A minibinder against the thioester hydrolase YbgC

We start with an 86-residue minibinder that rests its strands and a connecting loop against the strands and loops of its target, the acyl-CoA thioester hydrolase YbgC from Planctomycetota. All structures and substitution effects here are inferred from computed models, not measured.

The target: MLSEHSTELRVRYDECDPMGLVHHSNYLRYMEIARTELFRASGGNYRDLEASGLFVVVVRIECNYRQPAKYDDLLTIHVQIDRVTEAKIEQSYRVERDGLSLLTAKITLAVINSAGRPQRIPDSLR

The starting design: STALQRVVAAEPDEAGPPISGFPGLYLLLDRDVEDGRTTYSASVFKRKNYAEISEITEDTADEALRRMDEWLKANRARVEAAVASN

Predicted complex (target, then binder):
């Protein structure tokens, strides 16, 4: 499993309020895209993981909003795995535009089975 | 406690039971090893959205579970409000 990954994305019009500023909820989607691409770059595939009966869920998010992103900004989303315990994955995120930090976040992930119960982090996510 | 240890220490194909007396929660016993030191964390999550309500870390699994049980009982009203929210 790679320890970090960077993903670029362009802010779309429907992600913004009438003033052209990104609604704060869309940063969660951007970070989800980035961790999905980290897993893909590591040779993984969430669709295959889910077909095996395992689902990644977010159990905690902490965000610091520094400056808003705007329509048509090219964002770089950096994700880093800080720690993997038996049952949790802790990650740090930075959202940048031209090297300027717009948001930092920490996200804690867990894995549940098809019955909705938590379980150990599978080796494919380590 | 044995069933909960199976969730953390056992193979990934087994899920732990719901918490007796708190049907809106799941309990997760987690283990971490860093620099040769082992710690255990008991966490409780809302069943409906997996949001973590509380986490207690100790040097043994039994102590983490014991303290979480005490915390849940001492904080029942707060926990029930958190489970009912959203």

Along the binder's first strand, Tyr26 and Leu28 lie against target Pro118, Asp30 and Arg31 hydrogen-bond to the target loop running from Thr85 to Lys88, and Asp32 pairs with target Arg83. Further on, binder Phe45 and Tyr50 cover a hydrophobic patch of target Val57, Val59 and Ile112, while binder Ser43, Glu52 and Glu55 surround target Lys88. Each variant is built on and compared with the current lead, initially this design.

With D30Q, predicted binding is greatly reduced. Binder Asp30 hydrogen-bonds to target Thr85 and the backbone of Glu86 and Ala87. The longer, neutral glutamine probably fits this loop poorly, though the variant cannot be placed reliably.

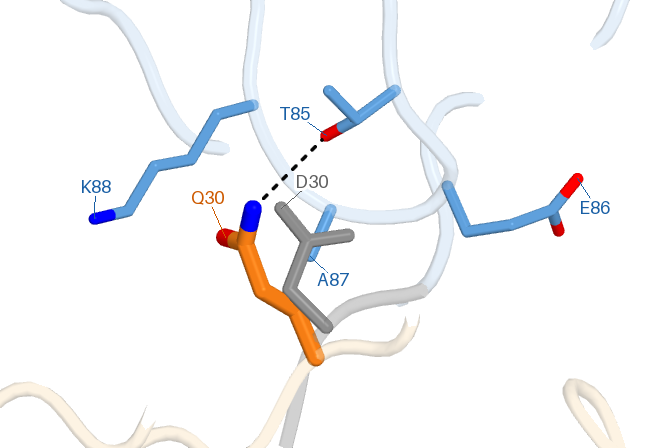
D30Q beside target Thr85 to Lys88, with the old side chain gray, the new one orange and target residues blue. In every panel, a dashed line is a polar contact in that particular model; the description keeps to bonds found in a majority of the models.

D30R is predicted to be harmful. Again the binding geometry is uncertain, but a long, positive arginine seems unlikely to reproduce the hydrogen bonds of a short carboxylate.

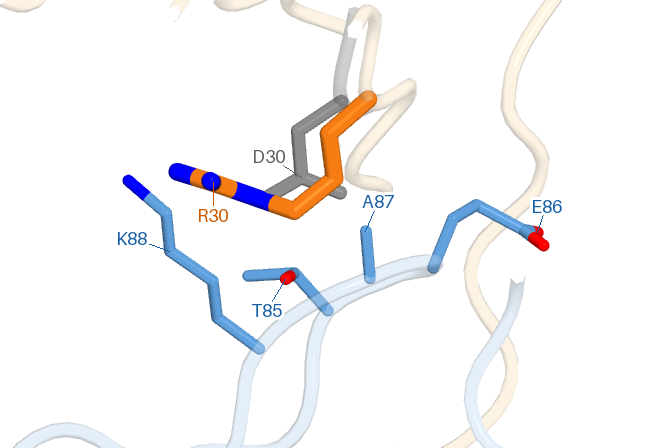
D30R, overlaid on the starting design's pose, with target Thr85 to Lys88.

A15V and Y26W together have a strongly positive predicted effect, and this variant becomes the current lead. Where binder Ala15 had no stable contact, valine lies along target Pro118, Gln119 and Arg120 and makes a backbone hydrogen bond with Pro118. The tryptophan keeps tyrosine's bond to the backbone of target Gly116 and spreads its larger ring over Gly116, Arg117 and Pro118. The binder shifts, its Asp13 and Glu14 joining the interface as its Phe45 leaves target Val59. Broader coverage of this target loop probably explains the gain, but we cannot credit either substitution alone.

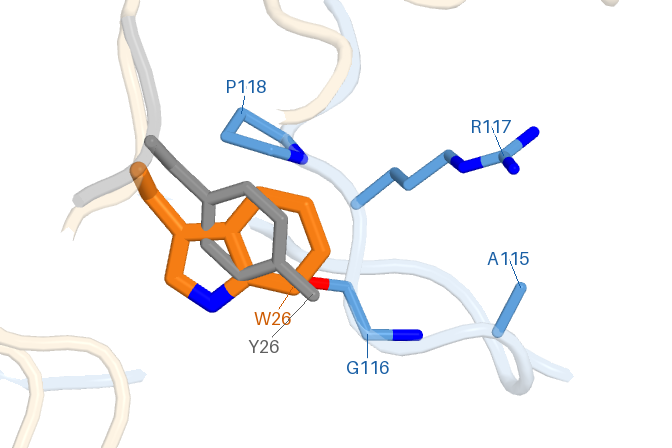
Y26W with target Ala115 to Pro118.

S20P is predicted to be neutral and is not kept. Neither serine nor proline at this binder loop position makes lasting contact with the target.

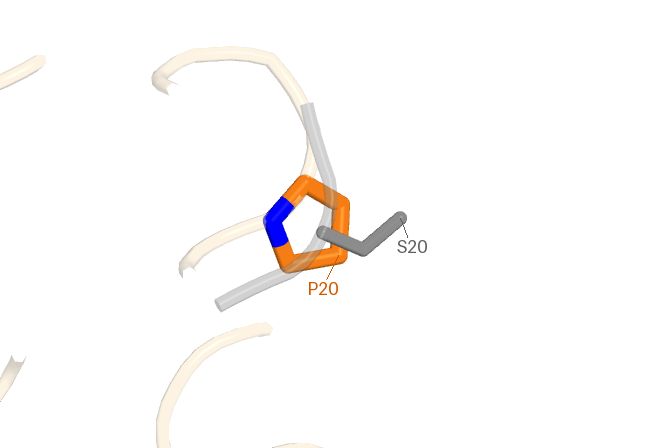
S20P, with no target residue near enough to draw.

When E34Q is combined with Y50Q, predicted binding is reduced. Binder Glu34's salt bridge to target Arg83 becomes a hydrogen bond, and position 50 keeps target Val57 but loses Ile112. Either loss could be responsible.

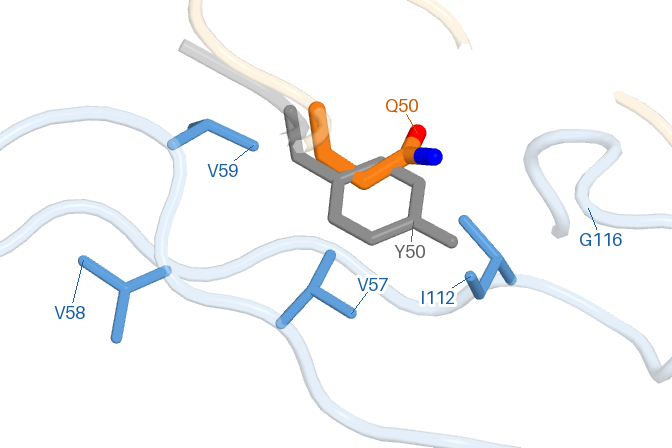
Y50Q with target Val57, Val59 and Ile112.

The pair D13E and V15M is predicted to be deleterious. Methionine keeps valine's contacts and adds target Ala87, but binder residue 13 loses its backbone hydrogen bond with target Arg120, and binder Glu14 its bond to target Asn113. One or both longer side chains may unseat the binder's loop.

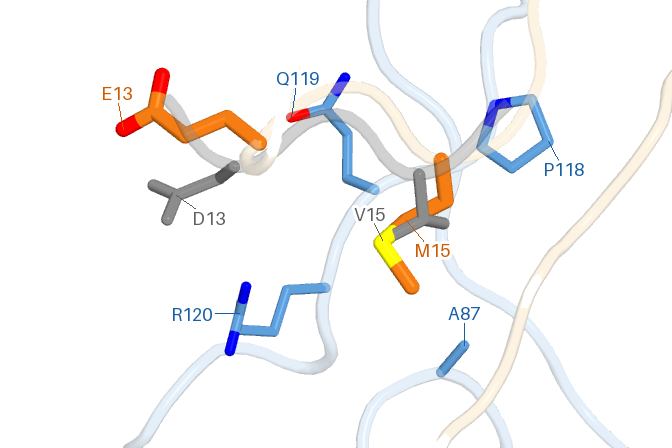
V15M and D13E with target Ala87 and Pro118 to Arg120.

For D32P with E34L, the predicted effect is negative. Both binder acids form salt bridges with target Arg83, which their replacements only graze. Binder Arg31 also loses its backbone bond with target Glu86, perhaps because proline distorts the strand.

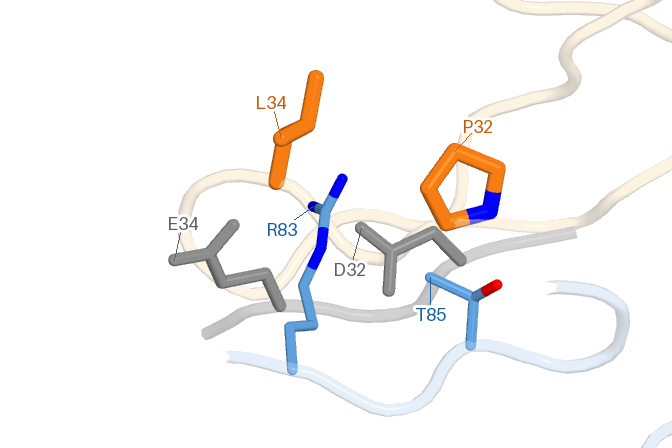
D32P and E34L with target Arg83 and Thr85.

With P17W, predicted binding is improved, giving a new lead. The proline had no steady contact, and tryptophan merely brushes target Arg117. However, neighbouring binder Gly16 gains backbone hydrogen bonds to target Arg117 and Pro118, while a few contacts elsewhere are lost. The benefit may therefore be indirect, through the shape of the binder's loop.

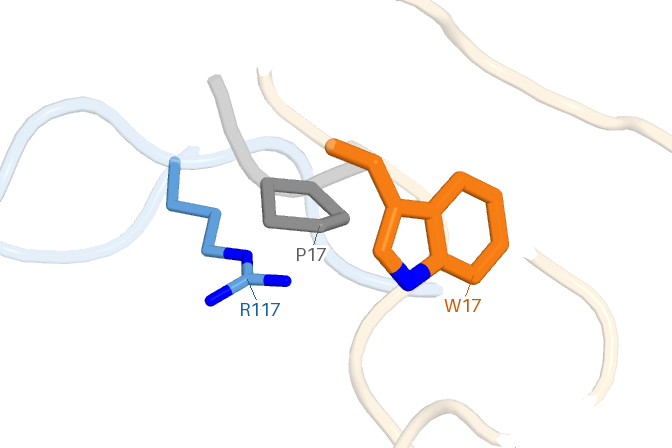
P17W with target Arg117.

D30Y is predicted to be very harmful. Tyrosine lies against target Thr85 to Lys88 but makes none of aspartate's hydrogen bonds, and binder Arg31 loses its hold on target Glu86. As with glutamine and arginine, extra size seems no replacement for a small, well-placed hydrogen-bond acceptor.

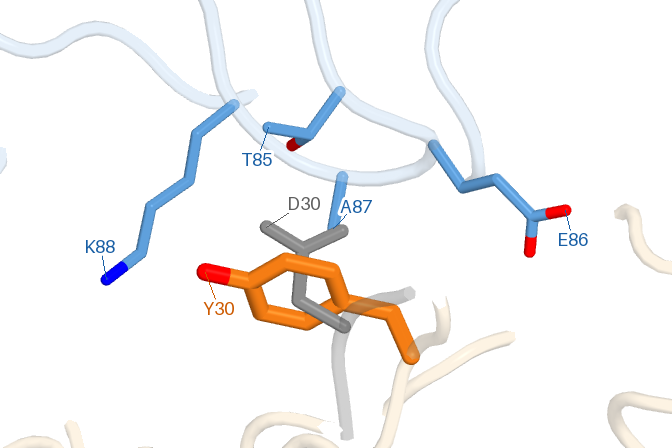
D30Y with target Thr85 to Lys88.

Combining D32Y and S43R has a strongly negative predicted effect. In the current lead, binder Asp32 pairs with target Arg83 and binder Ser43 hydrogen-bonds to target Lys88. The variant yields no trustworthy arrangement, so we can only suspect the lost salt bridge, the new positive charge near the lysine, or both.

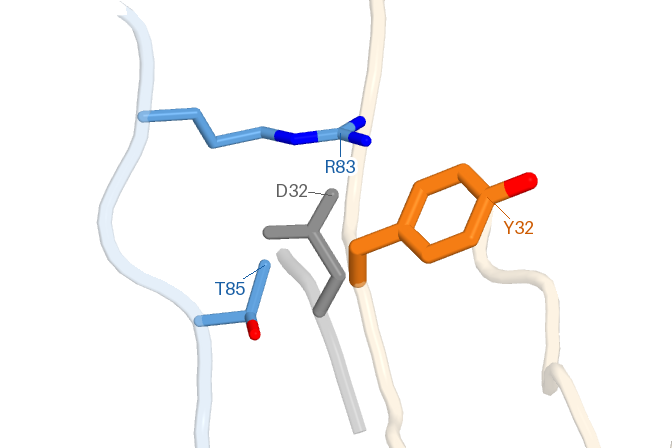
D32Y with target Arg83 and Thr85.

E52R is predicted to be deleterious. The backbone hydrogen bond with target Val59 survives, but glutamate's salt bridges to target Arg60 and Lys88 disappear. The arginine instead sits close to Arg60, where repulsion is likely.

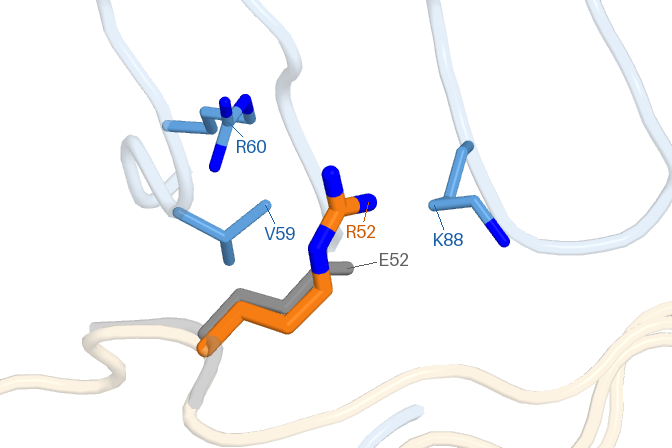
E52R with target Val59, Arg60 and Lys88.

With Y50M, predicted binding is reduced. Methionine still covers target Val57 and Ile112 and adds Val59, but loses tyrosine's packing and hydrogen bond at target Gly116. Hydrophobic contact alone is apparently not enough here.

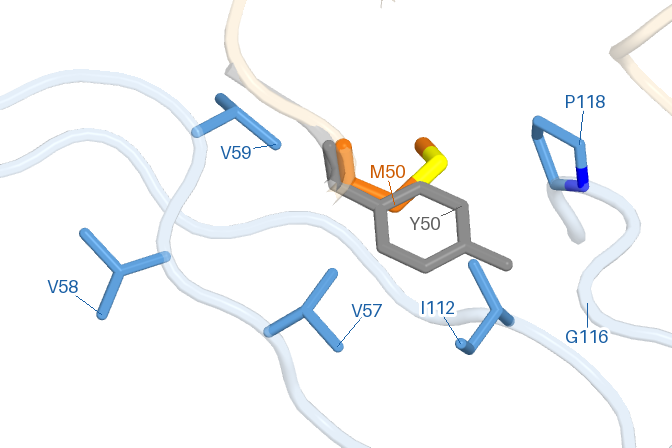
Y50M with target Val57, Val59, Ile112 and Gly116.

S20P, now made in a binder carrying Trp17, is predicted to be beneficial and joins the current lead. Position 20 still has no stable target contact, but the loop before it rearranges. Binder Glu11 gains a salt bridge with target Arg117, while binder Asp13 and Val15 give up their backbone-to-backbone bonds, Asp13 now bonding to target Arg120 differently. Proline may stiffen a loop shape available only in this background, though the contacts do not settle the matter.

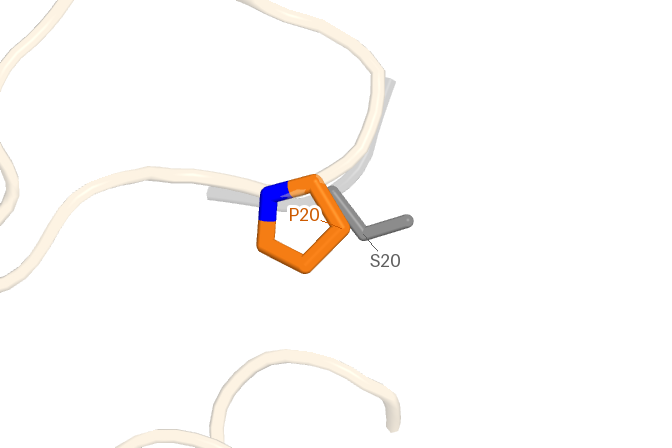
S20P, with no target residue within drawing range.

For L28E, the predicted effect is strongly negative. Binder Leu28 rests on target Ala87 and Lys88. Glutamate keeps the first contact and forms a salt bridge with the lysine, yet binder Ser43, Phe45 and Tyr50 lose contacts with target Lys88, Val59 and Val57, respectively. A charge in this packed spot probably disrupts more than its salt bridge repays.

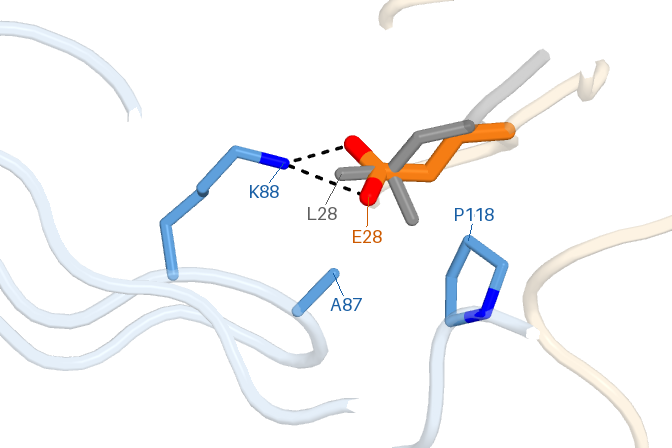
L28E with target Ala87, Lys88 and Pro118.

E11S together with Y50R is predicted to be highly deleterious. Serine forfeits the salt bridge to target Arg117. Arginine loses target Gly116 and brings a charge to the hydrophobic Val57 and Ile112. The two costs cannot be separated.

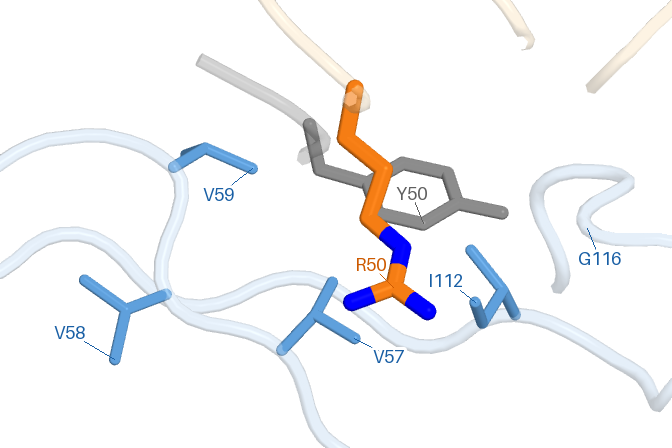
Y50R with target Val57, Ile112 and Gly116.

With L29H and D32E, predicted binding is sharply reduced. Binder position 29 loses only a glancing contact with target Glu86, and Glu32 keeps aspartate's contacts with target Arg83 and Thr85. Between them, binder Arg31 trades its backbone bond with target Glu86 for a salt bridge. That suggests a displaced strand, but hardly explains so large an effect.

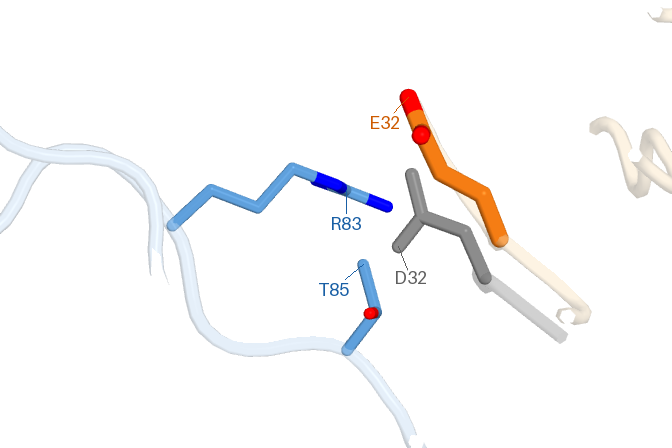
D32E with target Arg83 and Thr85.

E55N is predicted to be harmless, and the current lead stays. A salt bridge to target Lys88 becomes a hydrogen bond, which may suffice because binder Glu52 still supplies a countercharge.

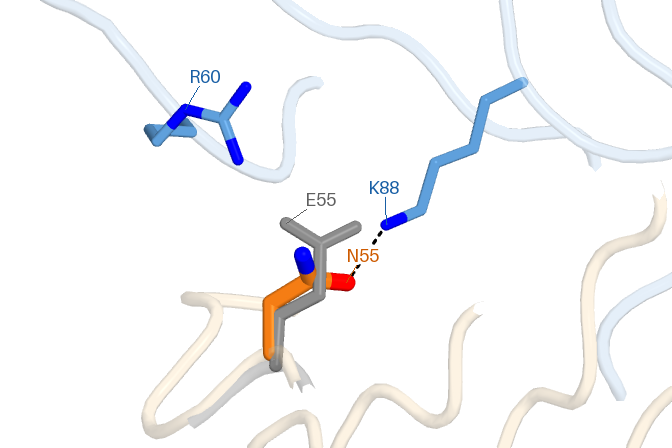
E55N with target Arg60 and Lys88.

Y50H leaves predicted binding essentially unchanged and is not carried forward. Of tyrosine's contacts with target Val57, Ile112 and Gly116, histidine keeps only Val57. Since methionine touched more and fared worse, albeit in an earlier lead, a flat aromatic ring may matter more than the extent of contact.

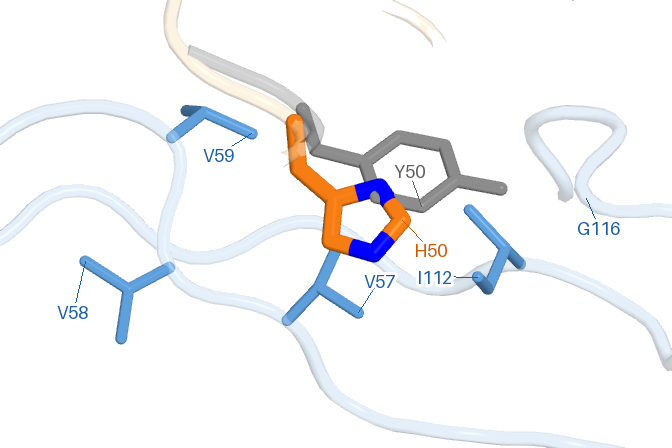
Y50H with target Val57, Ile112 and Gly116.

The best design of the series carries A15V, P17W, S20P and Y26W. Its interface is modelled with confidence, and its predicted binding is greatly improved over the start.

Its sequence: STALQRVVAAEPDEVGWPIPGFPGLWLLLDRDVEDGRTTYSASVFKRKNYAEISEITEDTADEALRRMDEWLKANRARVEAAVASN

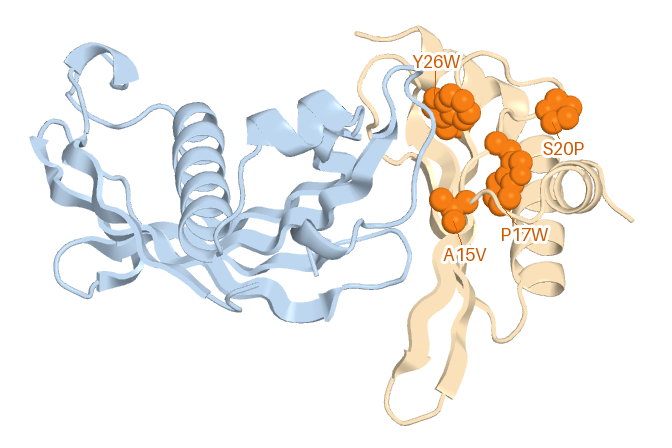
The final complex, with the target pale blue, the binder pale orange and side chains that differ from the start as orange spheres.

So what does this target want? At its Thr85 to Lys88 loop, the predictions favor a short hydrogen-bonding aspartate at binder position 30, with a nonpolar leucine at 28. Along target Gly116 to Arg120, they favor binder Val15 and Trp26 as a pair, supported by Trp17 and, in that setting, Pro20. The target's positive residues are best met by binder acids, at 52 for Arg60 and Lys88 and probably at 32 and 34 for Arg83, while a neutral amide will do at 55. Binder position 50 does best with an aromatic ring, tyrosine or histidine, beside the hydrophobic patch. The predictions argue against larger side chains at 30, an acid at 28, a positive charge facing target Arg60 or Lys88, and changes that break the backbone pairing of binder Arg31 with target Glu86.